# Designing a minibinder against a bacterial aminopeptidase

The target is a probable cytosol aminopeptidase from bacteria, and the sequence here may cover just one domain. The site is a largely helical surface, with aliphatic side chains and small residues alongside charged groups and nearby loops.

Target sequence: MAEVAAELGPDAGLEVEVFDEQQLIEMGCGGILGVNLGSVDEPRLVRLRYSPENPIGHLALVGKGVMYDSGGISLKPSDESHAQMKNDMTGAAAILGAMTALQALGCRAAVTGYLCCTDNMPSGSAMKLGDILTMRNGTTVEVLNTDAEGRLVMADGLCLSVEDEADAIVDIATLTGACLRTLGVEIAGVMGNSADVIDQLSAAGEAADEPVWELPLHRPYRAQLDSSIADLTNMGGVNAGSITAALFLEEFVGGIPWAHVDIAGTAQQPAVRTWRNKGASGFGAKLLIELATHFTIPTGSDR

Starting binder, 77 residues: MDFDFDEDDEELKEQFKEALKNADDPADKRDIIIYLVFNFFSRLAEKGGDPEAMREVVKQIKKFIKFLRELREKEKQ

The predicted pose of the binder on its target:
């Protein structure tokens, strides 16, 4: 993913920065580094910048780029779902696809994309249940499930989007099986702290024929993430997994208007789709293009 | 609308020109461009597990991006 972004980005009018493992260590990106500990392949964070003249605002896009997700030590069962985990980078691909079109489409917003790239492998060096990670912003996370890695890697990207002073943040990932079970394979879940960002995403989804549906960011469930030894855990109880995942991510957006797009269901298309094959899909690229090219600075956080 | 990703630069360029020629207004051209970007990146996501196939899709995406830049520069004249 990082090499593809570096090869394509400049020709599409993007500034591309690739942060290697040593740079991520120096930056304190404990989420990405923690998830990568079990791998022989180094992690990468890619920052893509689209900078038009006189921008009408700054949109940040944060995506999960887990290239293989075994579940780590919380190993996924040997089944068809696990065999297809090579496709666990649809969020990062959607961001890259969307951003390569912005110059040609005359996008008036500044857009920064963050592609959080690693695999998640079991090994003698892998992160363990009970480990405490220190995230980019200094927040500590107790690891209760290494198969809840996507929120850990995205948290560092969200921290960077706050530091880069985005007016709005949208993250997009194949994040929870709960979202697949709730909305199926044709509708993505959306949760966030801003009605305006959610409304912009809903309008973009309608225009793109990539429908999204708002799920509640039910704040009382935040207690499920309480830890006695860290600021929070990466996993809540057995229920409401899509909501508790979004509540985890909210801890890293710095109060900036934000929405989370869970594409765990829509990333897996039936074989009967015309240009889409069974497995990975391109869901999100058109959605993000419509969002970016119609972007308006949100009027606060009120969810 | 599908493009043949195995064709050379000039055939791909002519397919794109023909699609844009058949668009009746600027909104239709925008939709065609968005559709083509979506189609290319859907194929990239699909080929993520096969480095040789990914490399071929990347080459086609580069040609498409170059065509968009040339088209935009021509429209400014």
């Amino acid at each position: 993913m990082a090499e593809v972004a570096a090869e394509l980005g400049p020709d599409a009018g993007l500034e591309v920065e690739v942060f290697d493992e040593q740079q991520l260590i120096e930056m304190g990106c404990g989420g990405i580094l923690g998830v990568n500990l079990g791998s022989v392949d180094e992690p990468r964070l890619v920052r893509l910048r689209y900078s038009p003249e006189n921008p009408i605002g700054h949109l940040a896009l944060v995506g999960k780029g887990v290239m293989y997700d075994s579940g780590g030590i919380s190993l996924k069962p040997s089944d068809e779902s696990h065999a297809q985990m090579k496709n666990d980078m649809t969020g990062a691909a959607a961001i890259l696809g969307a951003m390569t079109a912005l110059q040609a489409l005359g996008c008036r917003a500044a857009v920064t994309g963050y592609l959080c790239c690693t695999d998640n492998m079991p090994s003698g060096s892998a992160m363990k249940l009970g480990d405490i990670l220190t995230m980019r912003n200094g927040t500590t996370v107790e690891v209760l499930n290494t198969d809840a890695e996507g929120r850990l890697v995205m948290a560092d990207g969200l921290c960077l989007s706050v530091e880069d002073e985005a007016d709005a943040i949208v993250d997009i990932a194949t994040l929870t099986g709960a979202c697949l079970r709730t909305l199926g394979v044709e509708i993505a879940g959306v949760m966030g702290n801003s009605a305006d960002v959610i409304d912009q995403l809903s309008a973009a989804g309608e225009a793109a024929d990539e429908p999204v549906w708002e799920l509640p960011l039910h704040r009382p469930y935040r207690a499920q993430l309480d830890s006695s030894i860290a600021d929070l855990t990466n996993m809540g109880g057995v229920n409401a997994g899509s909501i508790t995942a979004a509540l985890f991510l909210e801890e890293f957006v710095g109060g900036i208007p934000w929405a989370h797009v869970d594409i765990a269901g829509t990333a897996q298309q039936p074989a009967v789709r015309t240009w889409r094959n069974k497995g990975a899909s391109g869901f999100g690229a058109k959605l993000l293009i419509e969002l970016a090219t119609h972007f308006t600075i949100p009027t606060g956080s009120d969810r | 609308m599908d493009f043949d990703f195995d064709e050379d630069d000039e055939e791909l360029k002519e397919q794109f020109k023909e699609a844009l020629k058949n668009a009746d207004d600027p909104a239709d051209k925008r939709d065609i461009i968005i559709y083509l970007v979506f189609n290319f990146f859907s194929r990239l996501a699909e080929k993520g597990g096969d480095p040789e196939a990914m490399r071929e899709v990347v080459k086609q995406i580069k040609k498409f991006i170059k065509f968009l830049r040339e088209l935009r520069e021509k429209e400014k004249q």

The structures and binding effects described here are plausible, but all are computed rather than measured.

At the start, the binder's second helix sets F41 against target L8, L96, G97 and T100, while its R30 forms a salt bridge with target E290. The third helix runs along target V4, E7, L8, D11 and A12 and reaches A104. Each trial applies one or more swaps to the baseline, meaning the best design so far. Swaps always refer to binder residues.

## 1. V37Y + E46K + G48V

V37Y + E46K + G48V is predicted to leave binding about the same, so the baseline stands. In helix 2, V37 rests on target G97, whereas tyrosine reaches T100 and A101 and hydrogen-bonds to the T100 backbone. The new loop valine sits more firmly against target M89.

Against that, position 46 loses target N277, and binder F38 loses target W275 and R276. Gains and losses may cancel, though the individual effects can't be separated.

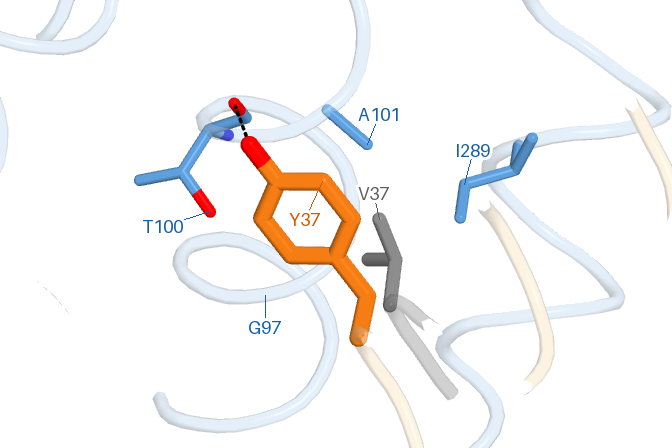
V37Y near target G97, T100 and A101, with the old side chain in gray, the new one in orange and target residues in blue. Dashes in these pictures mark polar contacts in a single prediction; the text counts only contacts that most of the models share.

## 2. G49T + K62T

G49T + K62T is predicted to impair binding and is dropped. In the baseline, K62 of helix 3 lies against target E7 and L8 and forms a salt bridge with E7, while loop residue G49 only grazes target K86.

The variant can't be placed reliably on the target. Threonine lacks lysine's reach and charge, and replacing a glycine can strain a loop, so either swap could be responsible.

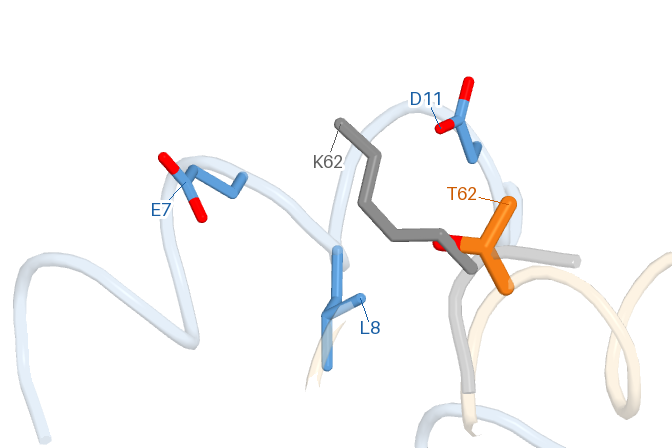
K62T beside target E7, L8 and D11.

## 3. F38W + I65K

The pair F38W + I65K is computed to be unfavorable and is not kept. F38 in helix 2 contacts target W275, R276, G282 and K286, and I65 in helix 3 sits among target L8, D11, A12 and T100.

No dependable binding geometry emerges for the variant. Tryptophan may be too bulky, or lysine may bring a charge into a partly buried spot that suits a hydrocarbon.

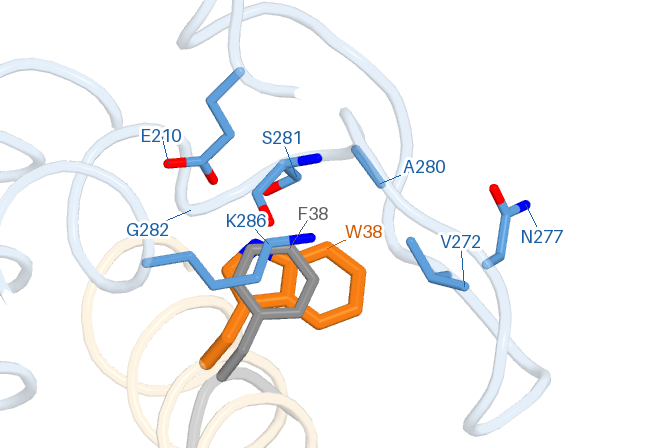
F38W with target V272, N277, G282 and K286 among the surrounding residues.

## 4. F41L

On its own, F41L is predicted to weaken binding, so phenylalanine stays. Its ring spans target L8, L96, G97 and T100, and with leucine the binder's placement becomes uncertain. Because glycine has no side chain, G97 probably leaves a hollow that a flat ring covers better than a shorter, branched group.

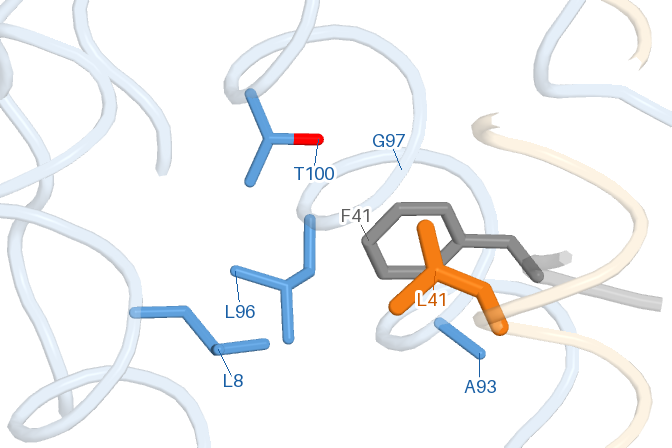
F41L among target L8, A93, L96, G97 and T100.

## 5. Y35S

Y35S makes little difference to predicted binding, and the baseline keeps tyrosine. This helix 2 residue leans on target W275, while serine makes no lasting target contact. That aromatic contact therefore looks dispensable: a residue can touch the target without contributing much.

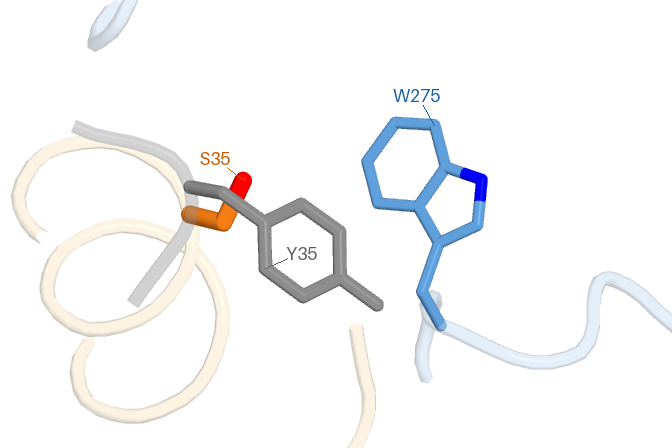
Y35S next to target W275.

## 6. I65L + R72V

I65L + R72V is predicted to improve binding and becomes the baseline. Both swaps lie in helix 3. Leucine keeps isoleucine's target neighbors, L8, D11, A12 and T100. Where R72 only brushes target Q103, valine settles against A104, a reasonable match between small nonpolar groups.

Binder K62 and K66 also gain contact with target D11, while Y35 leaves target W275. The valine contact is a tempting explanation, but neither swap is tested alone.

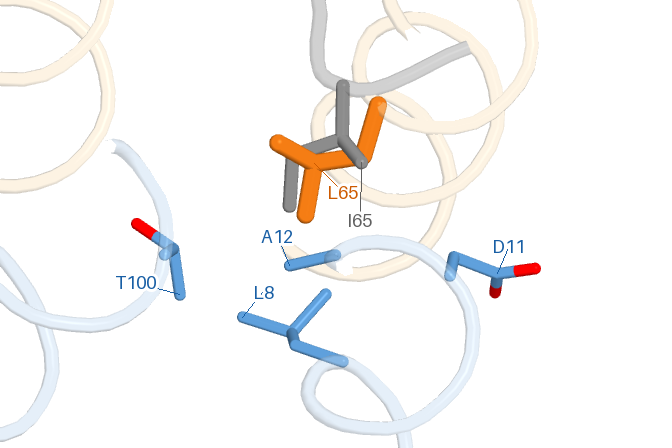
I65L surrounded by target L8, D11, A12 and T100.

## 7. A45V + E46V + K47V

A45V + E46V + K47V is computed to be roughly neutral and is not adopted. These helix 2 positions engage the target lightly at most. Residue 45 trades a faint contact with target A280 for similarly faint ones with N87, T90 and A93. Residue 46 loses its marginal touch on target N277, and residue 47 has no stable partner before or after. Extra hydrophobicity seems to find little to grip in this combination.

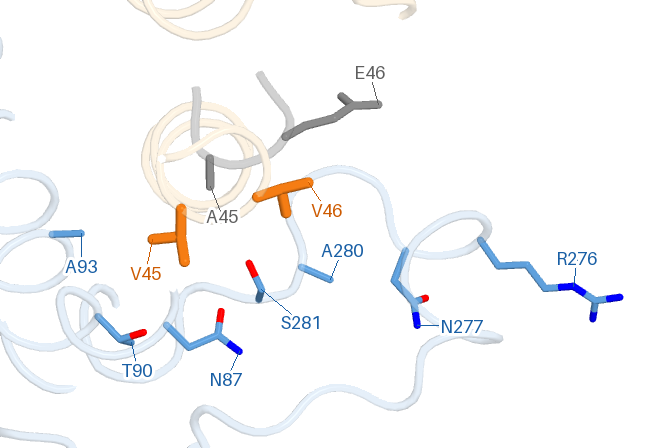
E46V and A45V near target N87, T90, A93, N277 and A280.

## 8. E46Q

With E46Q, predicted binding is essentially unchanged, and glutamate remains. Glutamine makes fuller contact with target N277, which glutamate only skims. A neutral amide is a sensible neighbor for asparagine, but neither the closer contact nor the lost charge appears to matter much here.

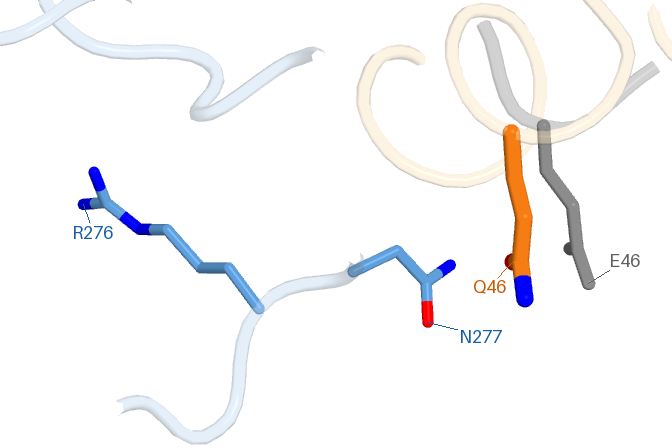
E46Q alongside target R276 and N277.

## 9. F38A

F38A is predicted to strengthen binding and is carried forward. In the baseline, the ring lies against target G282 and K286; alanine retains only K286. The binder shifts, with K62 moving from target D11 onto L8 and V58 losing target E7.

A likely reading is that the ring keeps helix 2 from seating comfortably. That also fits the setback with tryptophan in trial 3, although another swap accompanies it there.

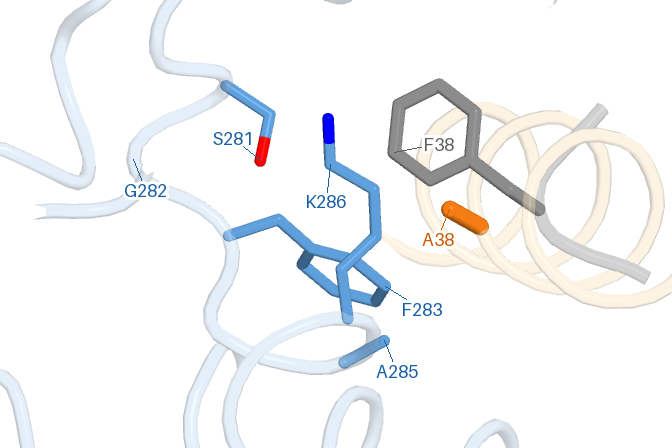
F38A facing target G282, F283, A285 and K286.

## 10. A45T

A45T has no appreciable effect on computed binding, leaving the baseline as it is. Alanine lightly touches target K86, M89 and A93, and threonine is just as loosely associated with M89, T90 and A93. The position seems to accept a small branched side chain, but the hydroxyl gains no evident hydrogen bond to the target.

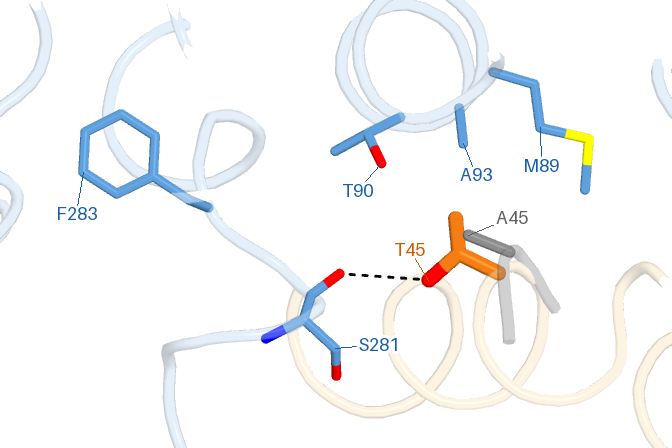
A45T close to target M89, T90 and A93.

## 11. R30Q + N39L + F41L

R30Q + N39L + F41L is predicted to impair binding severely and is discarded. In the baseline, R30 pairs with target E290, hydrogen-bonds to T293 and rests on L105. F41 covers its hydrophobic patch, now including target F283, while N39 hardly reaches target V272.

The variant has no trustworthy placement. F41L is already unfavorable alone, and losing the arginine's salt bridge plausibly adds to the damage, though a role for N39L can't be excluded.

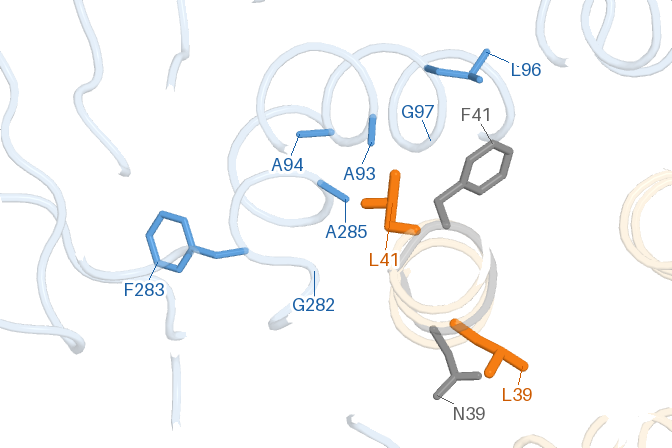
F41L and N39L with target A93, L96, G97, G282 and F283.

## 12. R30Y + A45Y

R30Y + A45Y is computed to be strongly unfavorable, so the baseline holds. The modelled complex is too uncertain to show new contacts. Tyrosine at 30 cannot replace arginine's charge pairing with target E290. At 45, where alanine, valine and threonine are all tolerated, a large ring may collide with the target around M89 and A93. Either problem could be enough.

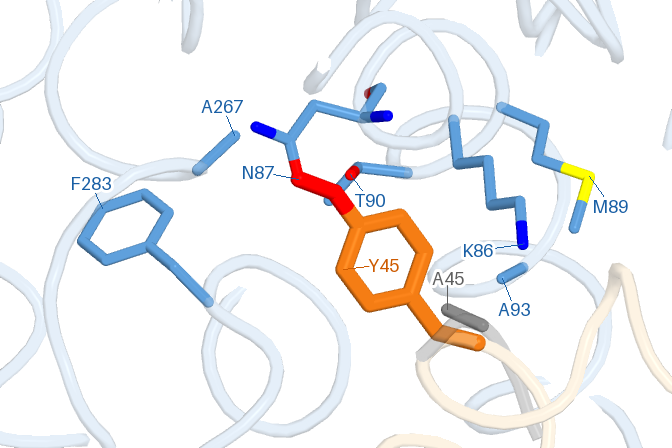
A45Y amid target K86, M89, T90, A93 and F283.

## 13. L44E

The single swap L44E is predicted to weaken binding greatly and is rejected. L44 in helix 2 makes only glancing contact with target V4 and M89, and the glutamate variant finds no well-defined position on the target.

Those light contacts don't explain so large a loss. Possibly a carboxylate is costly to bury beside nonpolar groups, or leucine helps hold the binder's own helices together.

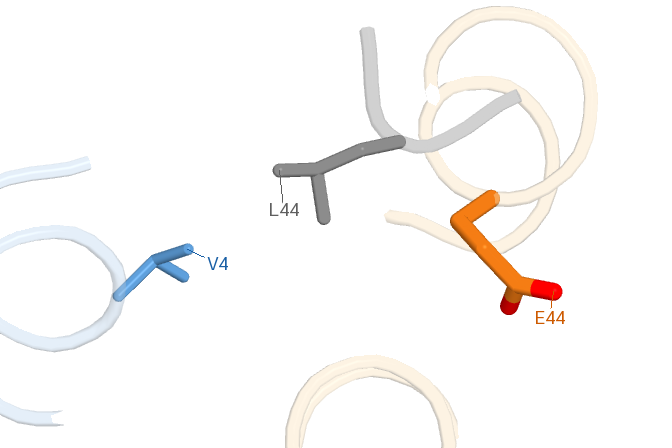
L44E near target V4.

## 14. D2E

D2E is computed to be favorable and joins the baseline. The residue lies in the N-terminal loop, and neither aspartate nor the longer glutamate keeps any contact with the target. Elsewhere, binder D28 now meets target W275 and binder Y35 meets target V272. Any effect is presumably indirect, and the contacts offer no clear mechanism.

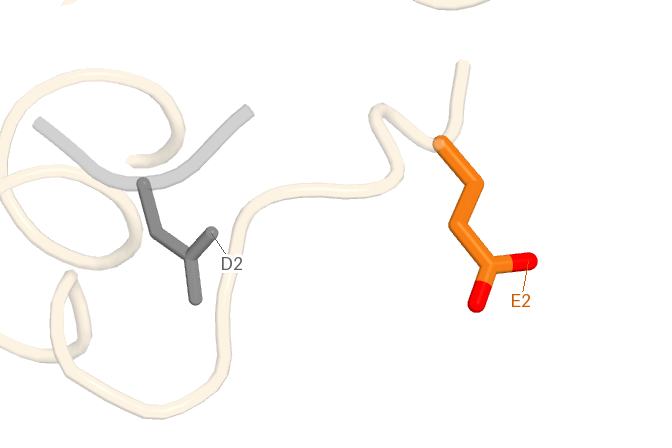
D2E with the old binder overlaid on the new pose and no target residue near enough to draw.

## 15. L68F

L68F is predicted to impair binding sharply, so leucine is retained. L68 in helix 3 sits against target A104, whereas phenylalanine holds no persistent target contact. Binder D28, Y35 and F41 also lose target W275, V272 and F283, respectively. Both side chains are hydrophobic, so shape is the likelier problem: the rigid ring may not fit where leucine does.

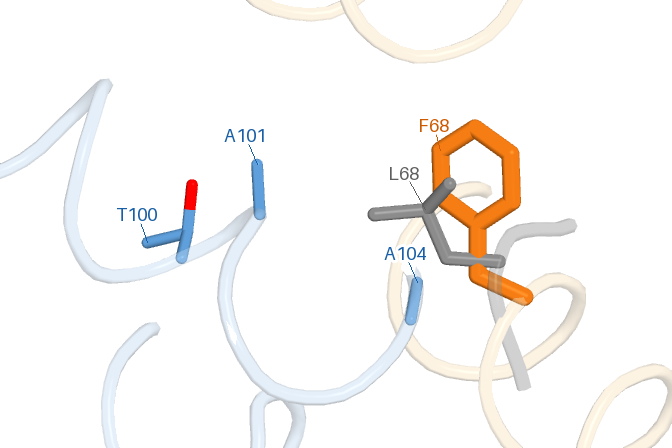
L68F by target T100, A101 and A104.

## 16. F16Y + A45V + K47V

F16Y + A45V + K47V is predicted to improve binding, and all three swaps are kept. Position 16 in helix 1 and position 47 have no sustained target contact before or after. V45, like alanine, only skims target M89, T90 and A93.

The gains appear elsewhere. Binder E46 makes a backbone hydrogen bond with target K86, and binder K62 hydrogen-bonds to the backbone of target E7 and forms a salt bridge with D11. Some contacts with target W275 and V272 disappear. A45V and K47V also occur in neutral trial 7, but with E46V and a different baseline, so no single swap can take the credit.

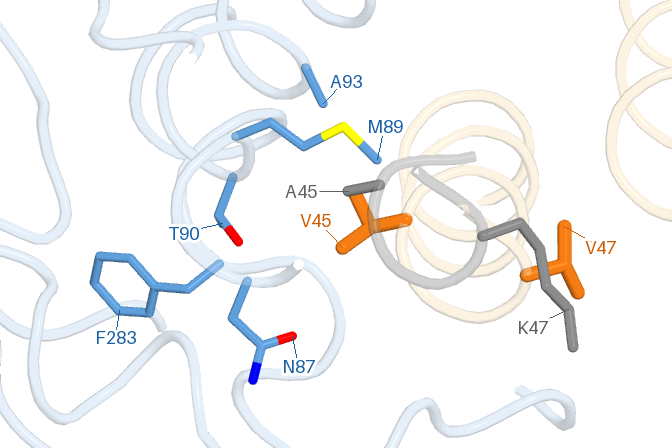
A45V and K47V with target N87, M89, T90, A93 and F283.

## The resulting design

The best design overall comes from trial 16 and carries D2E + F16Y + F38A + A45V + K47V + I65L + R72V. It is predicted to bind far better than the starting binder, and its interface is modelled with confidence.

Final sequence: MEFDFDEDDEELKEQYKEALKNADDPADKRDIIIYLVANFFSRLVEVGGDPEAMREVVKQIKKFLKFLRELVEKEKQ

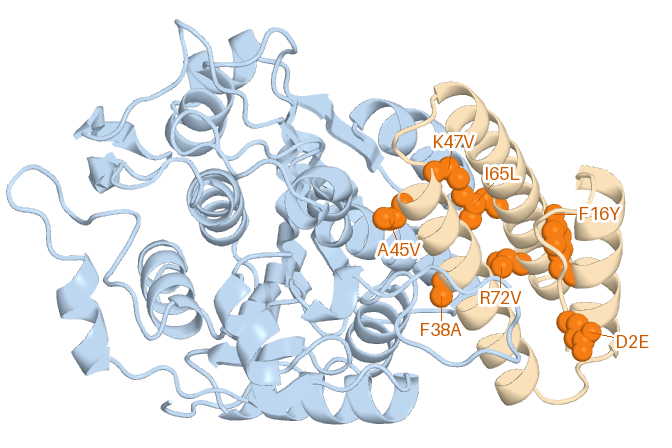
The whole final complex, with the target in pale blue, the binder in pale orange and side chains that differ from the start as orange spheres.

## What this target wants from a binder

The predictions favor a closely fitted nonpolar face on binder helices 2 and 3. Phenylalanine at 41 covers target L8, L96, G97 and T100, while a small alanine is preferred at 38, beside target K286. Aliphatic residues suit helix 3, with L65 against target L8, A12 and T100, and L68 and V72 against A104. Binder I33, I34, V58 and I61 extend this face but are never varied.

Around that core, the favored designs keep long, positive side chains near target acids: R30 by E290, and K62 by E7 and D11. Every replacement of these is predicted to weaken binding, although always in company with other swaps. Positions 35 and 46 look more forgiving, and 45 accepts small side chains.

The clearest things to avoid, according to the predictions, are trading the ring at 41 for leucine, putting an acid in place of L44 and enlarging L68 to phenylalanine. Bulky aromatics also look unhelpful at 38 and, less certainly, at 45.